# Tuning a nanobody against a Flavobacterium histidine kinase

An asparagine sat in the middle of the helical site on this Flavobacterium histidine kinase, with a leucine about one turn away on either side.

The target sequence, possibly one domain of the protein: MNLLNKFYNQDTIQHQFLNRDIKLWREELEGIEEEIHFFKNFLEVPQNRTNQELSSEKLLLKLTEKRLENANFLSLLSNFSIKLEGINECDNIQCETFYFNDFVNFKIQIESFLSQYRKLKKNLFLKINSHFKK

The starting nanobody: QLQLVETGGGLVKPGGSLRLSCVVSGFTYSNSASAWVRQAPGKELEWVSDIDSEGRYIYYADSVKGRFTISTDNAKNTLYLQMSSLKPEDTAVYYCARNEMNFGSSRLYWGQGTQVTVSS

Folding the sequences together gives this model.
């Protein structure tokens, strides 16, 4: 097995996926920012506050938690995007491995957050649909 | 043990100004977003503003936009809320909240709150 060819091809593929993933994540986090703003405004309308499922303190606290996590990820992504520019200056595998490990750790964290938010959003839409069908 | 302590609340006339502070003590991580949340008497929690650790991403609720300014001083581990053009509707207990992130975990911390009363 030619280890040099394996690492070279792997590094090329990883670099392309890094840039694509960063762009996608930024777009999703910015979208989540707008969605949470909508949900909080919707829940604060007095007519909607009479629905106990929509006006629960637990729901508002969960949205606040997700908003803060989203703000954290926006900041982390911006800093990470700048840091990853250093990969272009790497001249050895140790350098590239350092940046790749940081990317993998970040990917695990942000994808977990996005999954949790999608579940919350689905639950919110189910409650909103139920509210208007009554 | 991370602790958040709010100060700067009080009684102020409509149109007045106050500056709230939230001092973080104890161990903290570098990637922390912070928020101000308020609760008026008999009402639900209302999220007021948030700011990321770098001051790059800032958000305000529509009800306070243009009147309140959130900021942070990372050297002092202090979050601020400058409130101006205060209205009776701003009367509430103001809490600071902080999301601390480290190695795949996230925890939300809350202060005990400071009372702001806007009345003639």
């Amino acid at each position: 097995m030619n280890l040099l060819n394996k690492f070279y091809n792997q590094d090329t593929i990883q670099h392309q996926f890094l840039n694509r993933d960063i762009k996608l994540w930024r777009e999703e986090l910015e979208g989540i920012e707008e969605e949470i703003h909508f949900f909080k405004n919707f829940l604060e309308v007095p007519q909607n506050r009479t629905n106990q499922e929509l006006s629960s303190e637990k729901l508002l606290l969960k949205l606040t938690e997700k908003r803060l996590e989203n703000a954290n990820f926006l900041s982390l992504l911006s800093n990470f995007s700048i840091k990853l520019e250093g990969i272009n200056e790497c001249d050895n595998i140790q350098c590239e491995t350092f940046y790749f490990n940081d990317f993998v750790n970040f990917k695990i964290q942000i994808e977990s957050f996005l999954s949790q938010y999608r579940k919350l959003k689905k639950n919110l839409f189910l409650k909103i649909n139920s509210h208007f069908k009554k | 043990q991370l602790q958040l302590v709010e100060t700067g609340g009080g009684l102020v006339k409509p149109g007045g100004s106050l500056r709230l502070s939230c001092v973080v003590s104890g161990f903290t991580y570098s990637n922390s977003a912070s928020a101000w949340v308020r609760q008026a008497p008999g009402k639900e929690l209302e999220w007021v503003s948030d700011i990321d650790s770098e001051g790059r991403y800032i958000y305000y609720a529509d009800s306070v936009k243009g009147r309140f300014t959130i900021s942070t001083d990372n050297a002092k581990n202090t979050l601020y809320l400058q409130m101006s053009s205060l209205k009776p509707e701003d009367t509430a207990v103001y809490y600071c909240a902080r999301n601390e992130m480290n190695f795949g975990s996230s925890r939300l911390y809350w202060g005990q709150g400071t009372q702001v009363t806007v009345s003639s």

All structures were computed, and each change in binding reflects how a structure predictor rated the interface, with nothing measured. Numbering is sequential along each chain and follows no antibody scheme.

That asparagine was target N72, initially hydrogen-bonded to binder A33 in CDR1 and N99 in CDR3. Binder A33 and A35 rested on target L68, while binder D50 in CDR2 formed a salt bridge with target R67.

## Step 1: N31G, E54N, M101Q

Calculations indicated that N31G, E54N and M101Q together disfavored complex formation. Binder N31 had touched target L76, E54 had hydrogen-bonded to target N79, and M101 had covered target N72, F73 and L76. The variant could not be placed reliably, so lost nonpolar packing is only a possible cause.

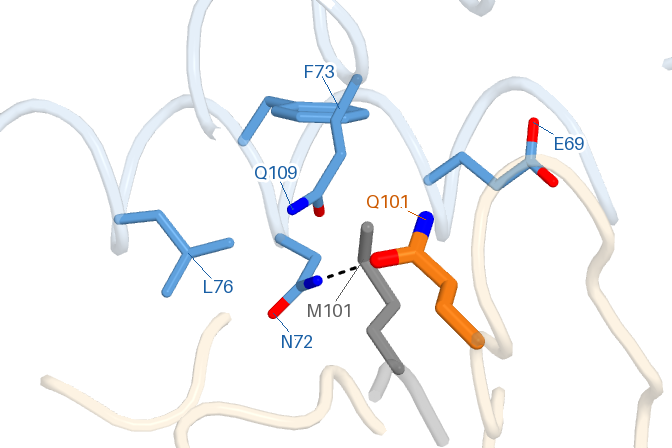
M101Q, with the old side chain gray, the new one orange, and target E69, N72, F73, L76 and Q109 blue. Throughout, dashed lines are the polar contacts of just the one model drawn; the text goes by what most predictions agree on, which may be fewer bonds.

## Step 2: Y29F, G104L

The Y29F, G104L variant was predicted to be far better able to bind, and it became the working design. Position 29 made no lasting contact either way. In CDR3, G104 had only grazed target Q109, whereas leucine packed against target N105. Binder N31 and S32 also gained backbone hydrogen bonds to target N72. Added packing and a less flexible loop are plausible reasons, though neither replacement was tested alone.

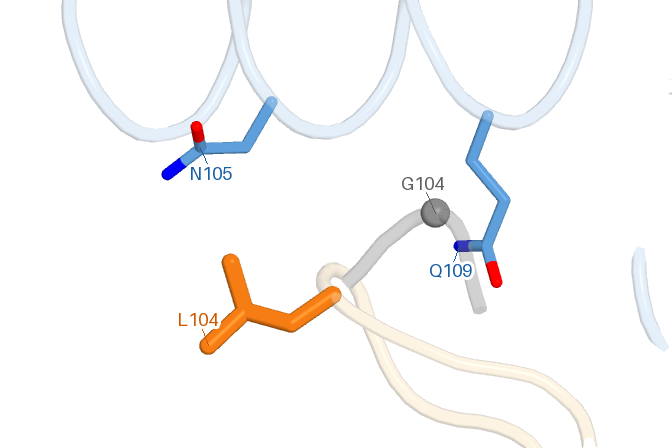
G104L beside target N105 and Q109, with the old binder overlaid on the new pose.

## Step 3: Y59R, N99L, S105A

My read on Y59R, N99L and S105A was a loss in predicted affinity. In CDR2, R59 gained a salt bridge to target E33 but left H37 and sat near the target's like-charged R67. Nonpolar L99 gave up the hydrogen bonds to target N72, A105 lost a backbone bond to target Q109, and the pose shifted.

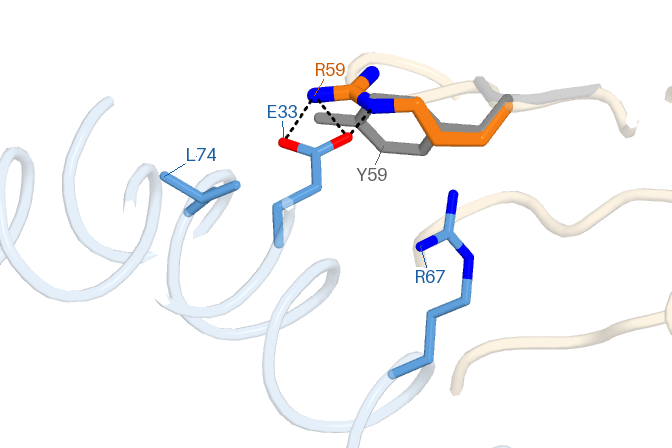
Y59R near target E33, R67 and L74, with the old binder overlaid on the new pose.

## Step 4: S32D, E54R, S105G

Binding was modelled for S32D, E54R and S105G, which hurt it badly. Binder S32 and S105 had made backbone hydrogen bonds to target N72 and Q109, respectively, while E54 had skimmed target S75. No dependable structure emerged to show what the altered charges did.

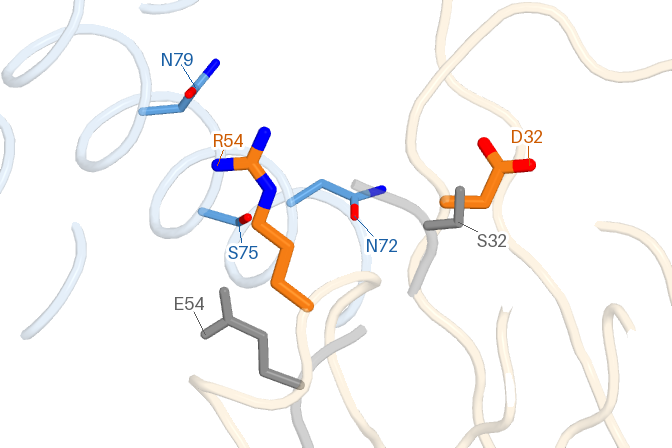
E54R and S32D with target N72, S75 and N79.

## Step 5: R56L, L104H

Relative to the working design, R56L with L104H greatly weakened the computed association. Position 56 in CDR2 had no stable partner before or after. H104 stayed against target N105 and even added a hydrogen bond, while binder N31 lost its backbone bond to target N72. These contacts hardly explain so large a drop.

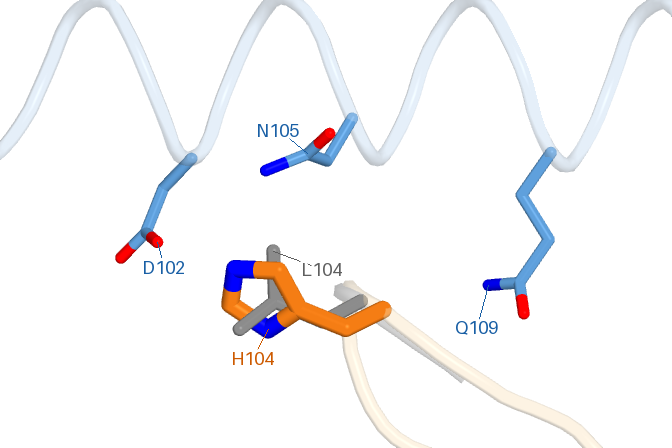
L104H with target D102, N105 and Q109.

## Step 6: N31T, N102W, S105Q

Consider N31T, N102W and S105Q, which sharply worsened predicted binding. T31 kept contact with target L76 but lost the hydrogen bonds to N72 and S75. In CDR3, positions 102 and 105 both lost backbone bonds to target Q109. Loosening two loops at once probably outweighed the packing gained elsewhere.

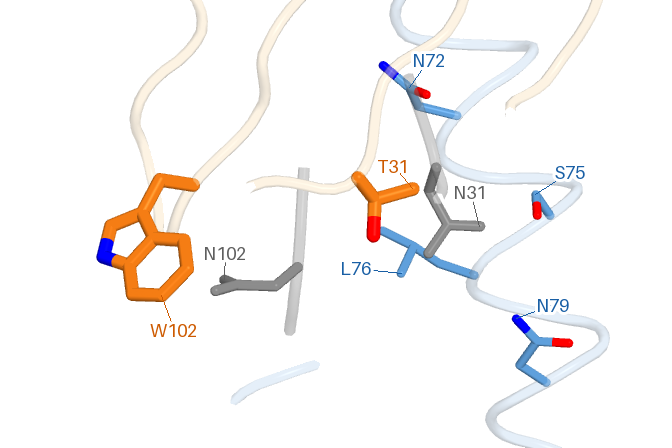
N31T and N102W with target N72, S75, L76 and N79.

## Step 7: Y59Q, E100H

Calculations indicated that Y59Q with E100H strongly disfavored the complex. Y59 had hydrogen-bonded to target E33 and lain against E33, H37 and R67. Glutamine bonded to R67 instead and no longer reached H37. In CDR3, H100 lost a marginal contact with target N72. The pose moved, perhaps for lack of the tyrosine's support.

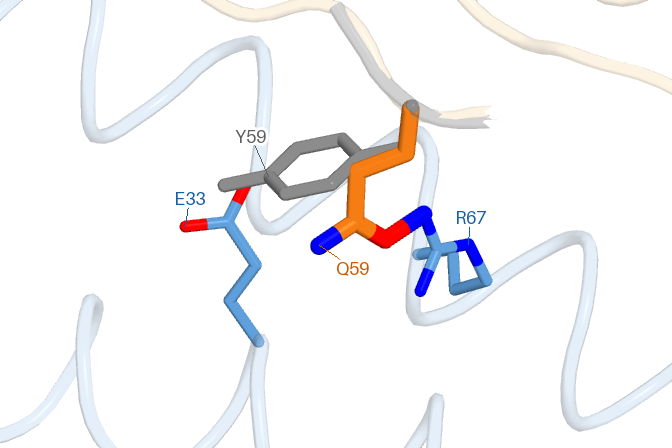
Y59Q near target E33 and R67, with the old binder overlaid on the new pose.

## Step 8: N31Y, N99R

The N31Y, N99R variant was expected to be much less able to bind. Both binder asparagines had hydrogen-bonded to target N72. Two bulky replacements may have crowded that spot, but the modelled arrangement was too uncertain to tell.

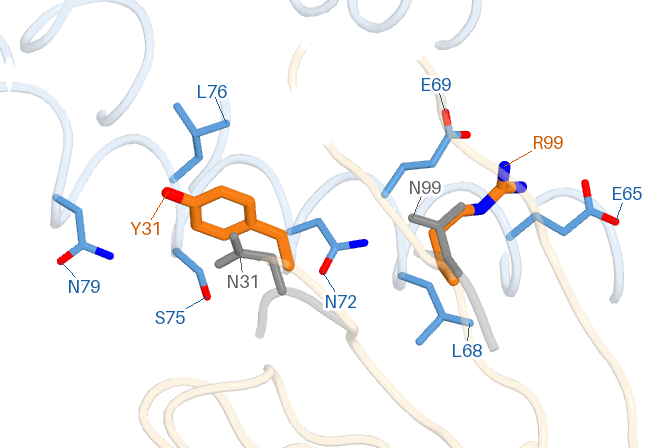
N31Y and N99R with target residues including L68, E69, N72 and L76.

## Step 9: Y57I, F103N

I read Y57I with F103N as a drop in modelled affinity. In CDR3, F103 had lain against target L76, F80, K83 and F106, with a backbone bond to Q109. Asparagine exchanged all that for a hydrogen bond to target D102, likely a poor trade beside a largely hydrophobic patch. In CDR2, position 57 switched from target E33 to L74.

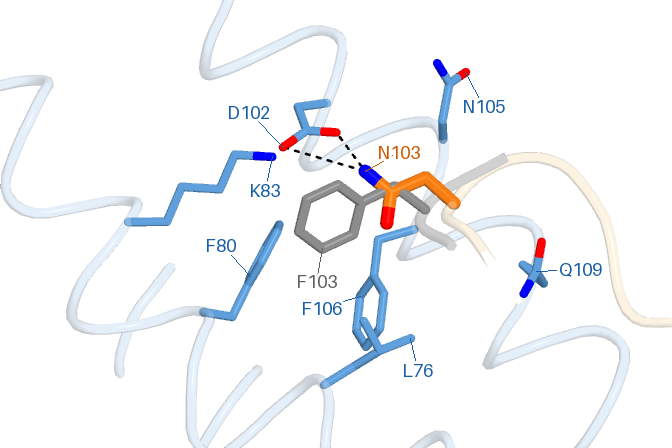
F103N with target residues including L76, F80, D102 and F106.

## Step 10: N31Y, S53H, F103V

Binding was computed for N31Y, S53H and F103V, which helped it, making this the working design. Y31 kept the backbone bond to target N72 and, though it lost the hydrogen bond to S75, spread across N72, S75, L76 and N79. H53, like the serine, only brushed target S75. V103 covered less than phenylalanine but retained target L76 and the backbone bond to Q109.

The tyrosine's broad packing may have driven the gain, although it was not isolated. Its presence here also made N99R the likelier problem in step 8.

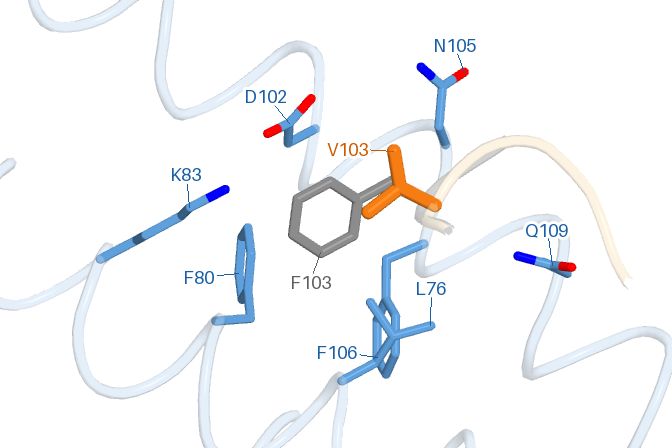
F103V with target residues including L76, F80, F106 and Q109.

## Step 11: Y31L, L104I

Against the new working design, Y31L with L104I weakened the predicted association. L31 still met target S75 and L76 but lost N72 and N79, and binder S32 lost its backbone bond to target N72. I104 remained on target N105, so I suspect the smaller side chain at 31.

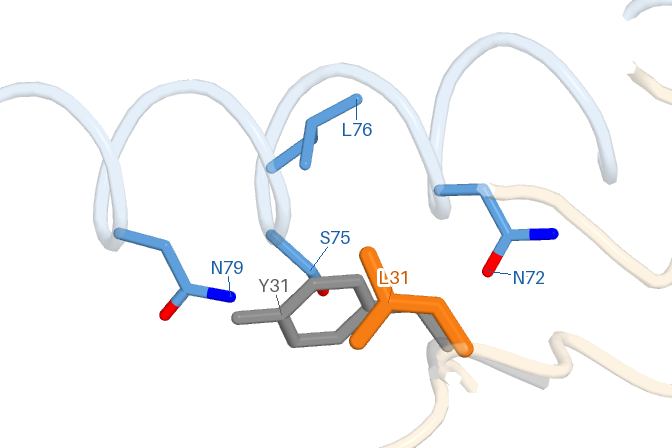
Y31L with target N72, S75, L76 and N79.

## Step 12: A33V, A35V, S105N

Take A33V, A35V and S105N, which made modelled binding far worse. Both valines still touched target L68, but position 33 lost its backbone bond to target N72. The pose shifted, and binder Y31 lost its packing against target N72, L76 and N79. Position 105 remained at the fringe of target Q109. The branched valines probably needed more room than the alanines had occupied.

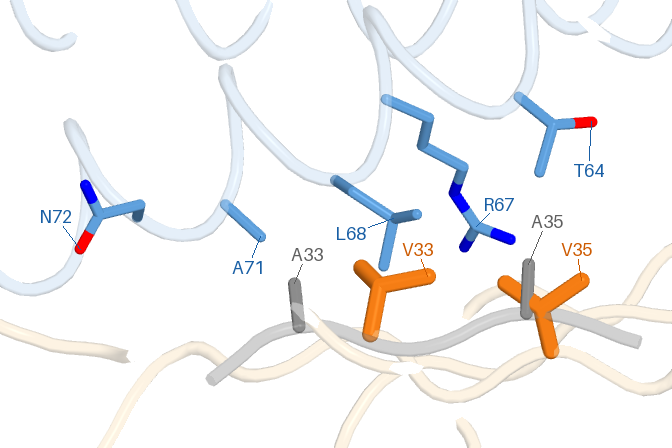
A33V and A35V with target T64, R67, L68, A71 and N72.

## Step 13: A33V, R56W, Y57E

By calculation, A33V, R56W and Y57E heavily disfavored complex formation. A33 had contacted target L68 and N72, R56 had lightly touched the same helix, and Y57 had leaned on target E33 with a backbone bond to R67. Crowding at 33 or repulsion between glutamates could be responsible, but there was no trustworthy pose to check.

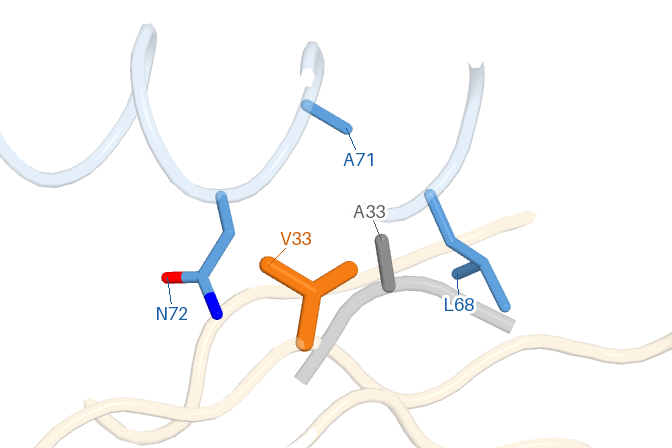
A33V with target L68, A71 and N72.

## Step 14: Y59F, S105G

Y59F with S105G was predicted to leave the nanobody far less able to bind. F59 stayed against target H37 and R67 but, lacking the hydroxyl, lost the hydrogen bond and packing with E33. Binder Y57 also came off E33, while position 105 still only grazed target Q109. The missing hydroxyl is the visible suspect, though glycine may also have loosened CDR3.

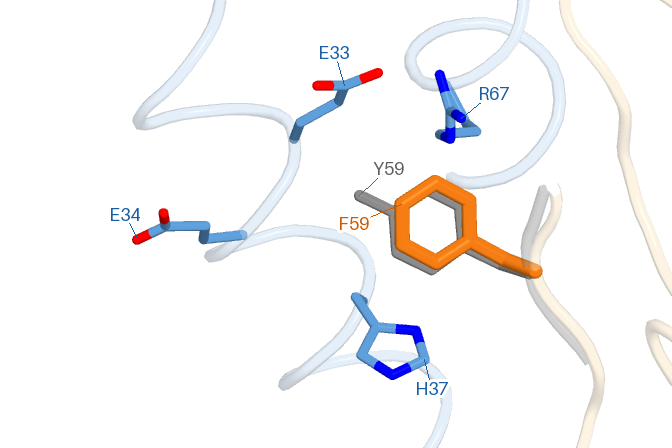
Y59F with target E33, E34, H37 and R67.

## Step 15: N99R, N102D, V103L

My reading of N99R, N102D and V103L was a large loss in computed affinity. N99 had sat on target L68 and E69 while bonding to N72, and binder N102 and V103 had made backbone bonds to target Q109. The variant found no convincing placement, consistent with arginine being too long for position 99, though not proof of it.

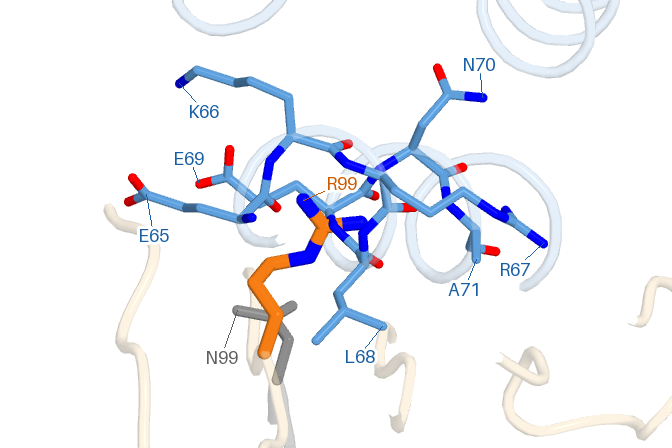
N99R overlaid on the earlier design's pose, beside target E65 through A71.

## Step 16: Y31W, A35I

Binding was modelled for Y31W with A35I, which hurt it severely. Y31 had fitted along the target helix from N72 to N79, and A35 had sat against target L68. Either larger side chain may have overfilled its space, but the new contacts could not be determined.

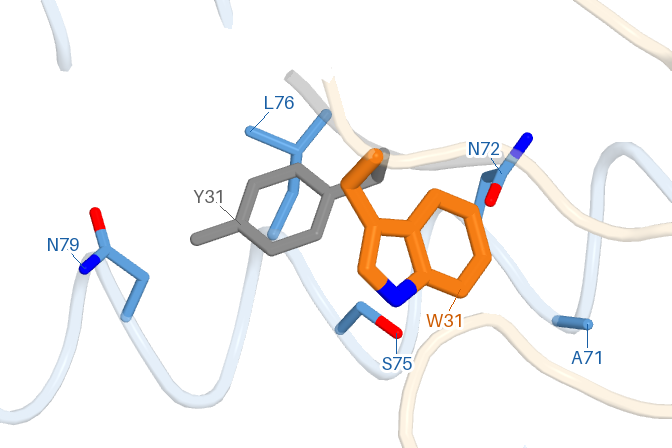
Y31W overlaid on the earlier design's pose, beside target A71, N72, S75, L76 and N79.

## Step 17: Y31L, V103L, S106R

Compared with the working design, Y31L, V103L and S106R greatly weakened the expected association. They removed the broadly packed ring at 31 and altered two CDR3 residues that had made backbone bonds to target Q109. Without a reliable pose, the cause stayed unclear.

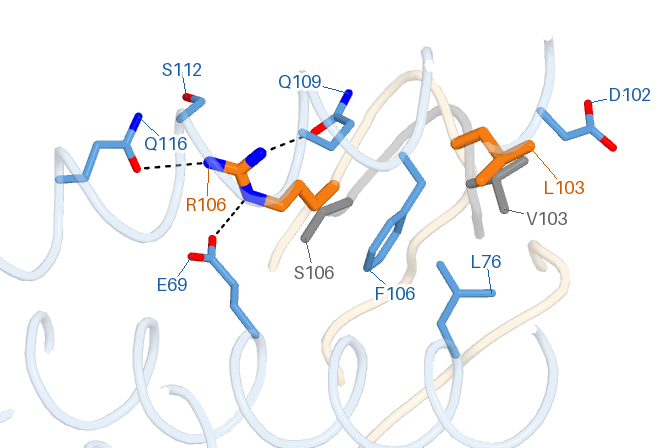
V103L and S106R with target residues including L76, F106 and Q109.

## What the predictions favor

The best design came from step 10 and carried Y29F, N31Y, S53H, F103V and G104L. It had a confidently modelled interface and was predicted to bind far better than the start.

Its sequence: QLQLVETGGGLVKPGGSLRLSCVVSGFTFSYSASAWVRQAPGKELEWVSDIDHEGRYIYYADSVKGRFTISTDNAKNTLYLQMSSLKPEDTAVYYCARNEMNVLSSRLYWGQGTQVTVSS

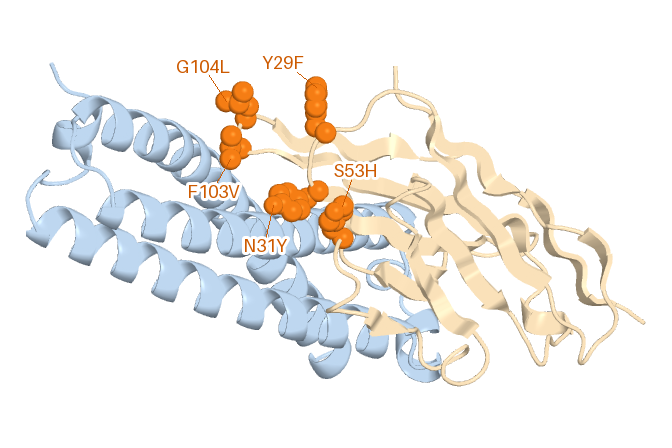
The final complex, with the target pale blue, the binder pale orange and the side chains that differ from the start as orange spheres.

The predictions favor a binder that surrounds target N72 with hydrogen bonds, through backbone contacts involving positions 31 to 33 and an asparagine at 99. They favor tyrosine at 31 to lie along the helix, and small alanines at 33 and 35 over target L68. In CDR2, Y59 offers a ring to target H37 and R67 and a hydroxyl to E33, while acidic D50 pairs with target K40 and R67.

In CDR3, the preferred pattern is nonpolar M101 and V103 against target L76, leucine at 104 against target N105, and backbone bonds from 102, 103 and 106 to target Q109.

Because replacements always came in groups, the cautions are inferences. The predictions argue against extra bulk at 33 and 35, leucine or arginine at 99, a polar residue at 103, and giving up tyrosine at 59. They also discourage gaining a new contact at the cost of the hydrogen bonds to target N72 and Q109.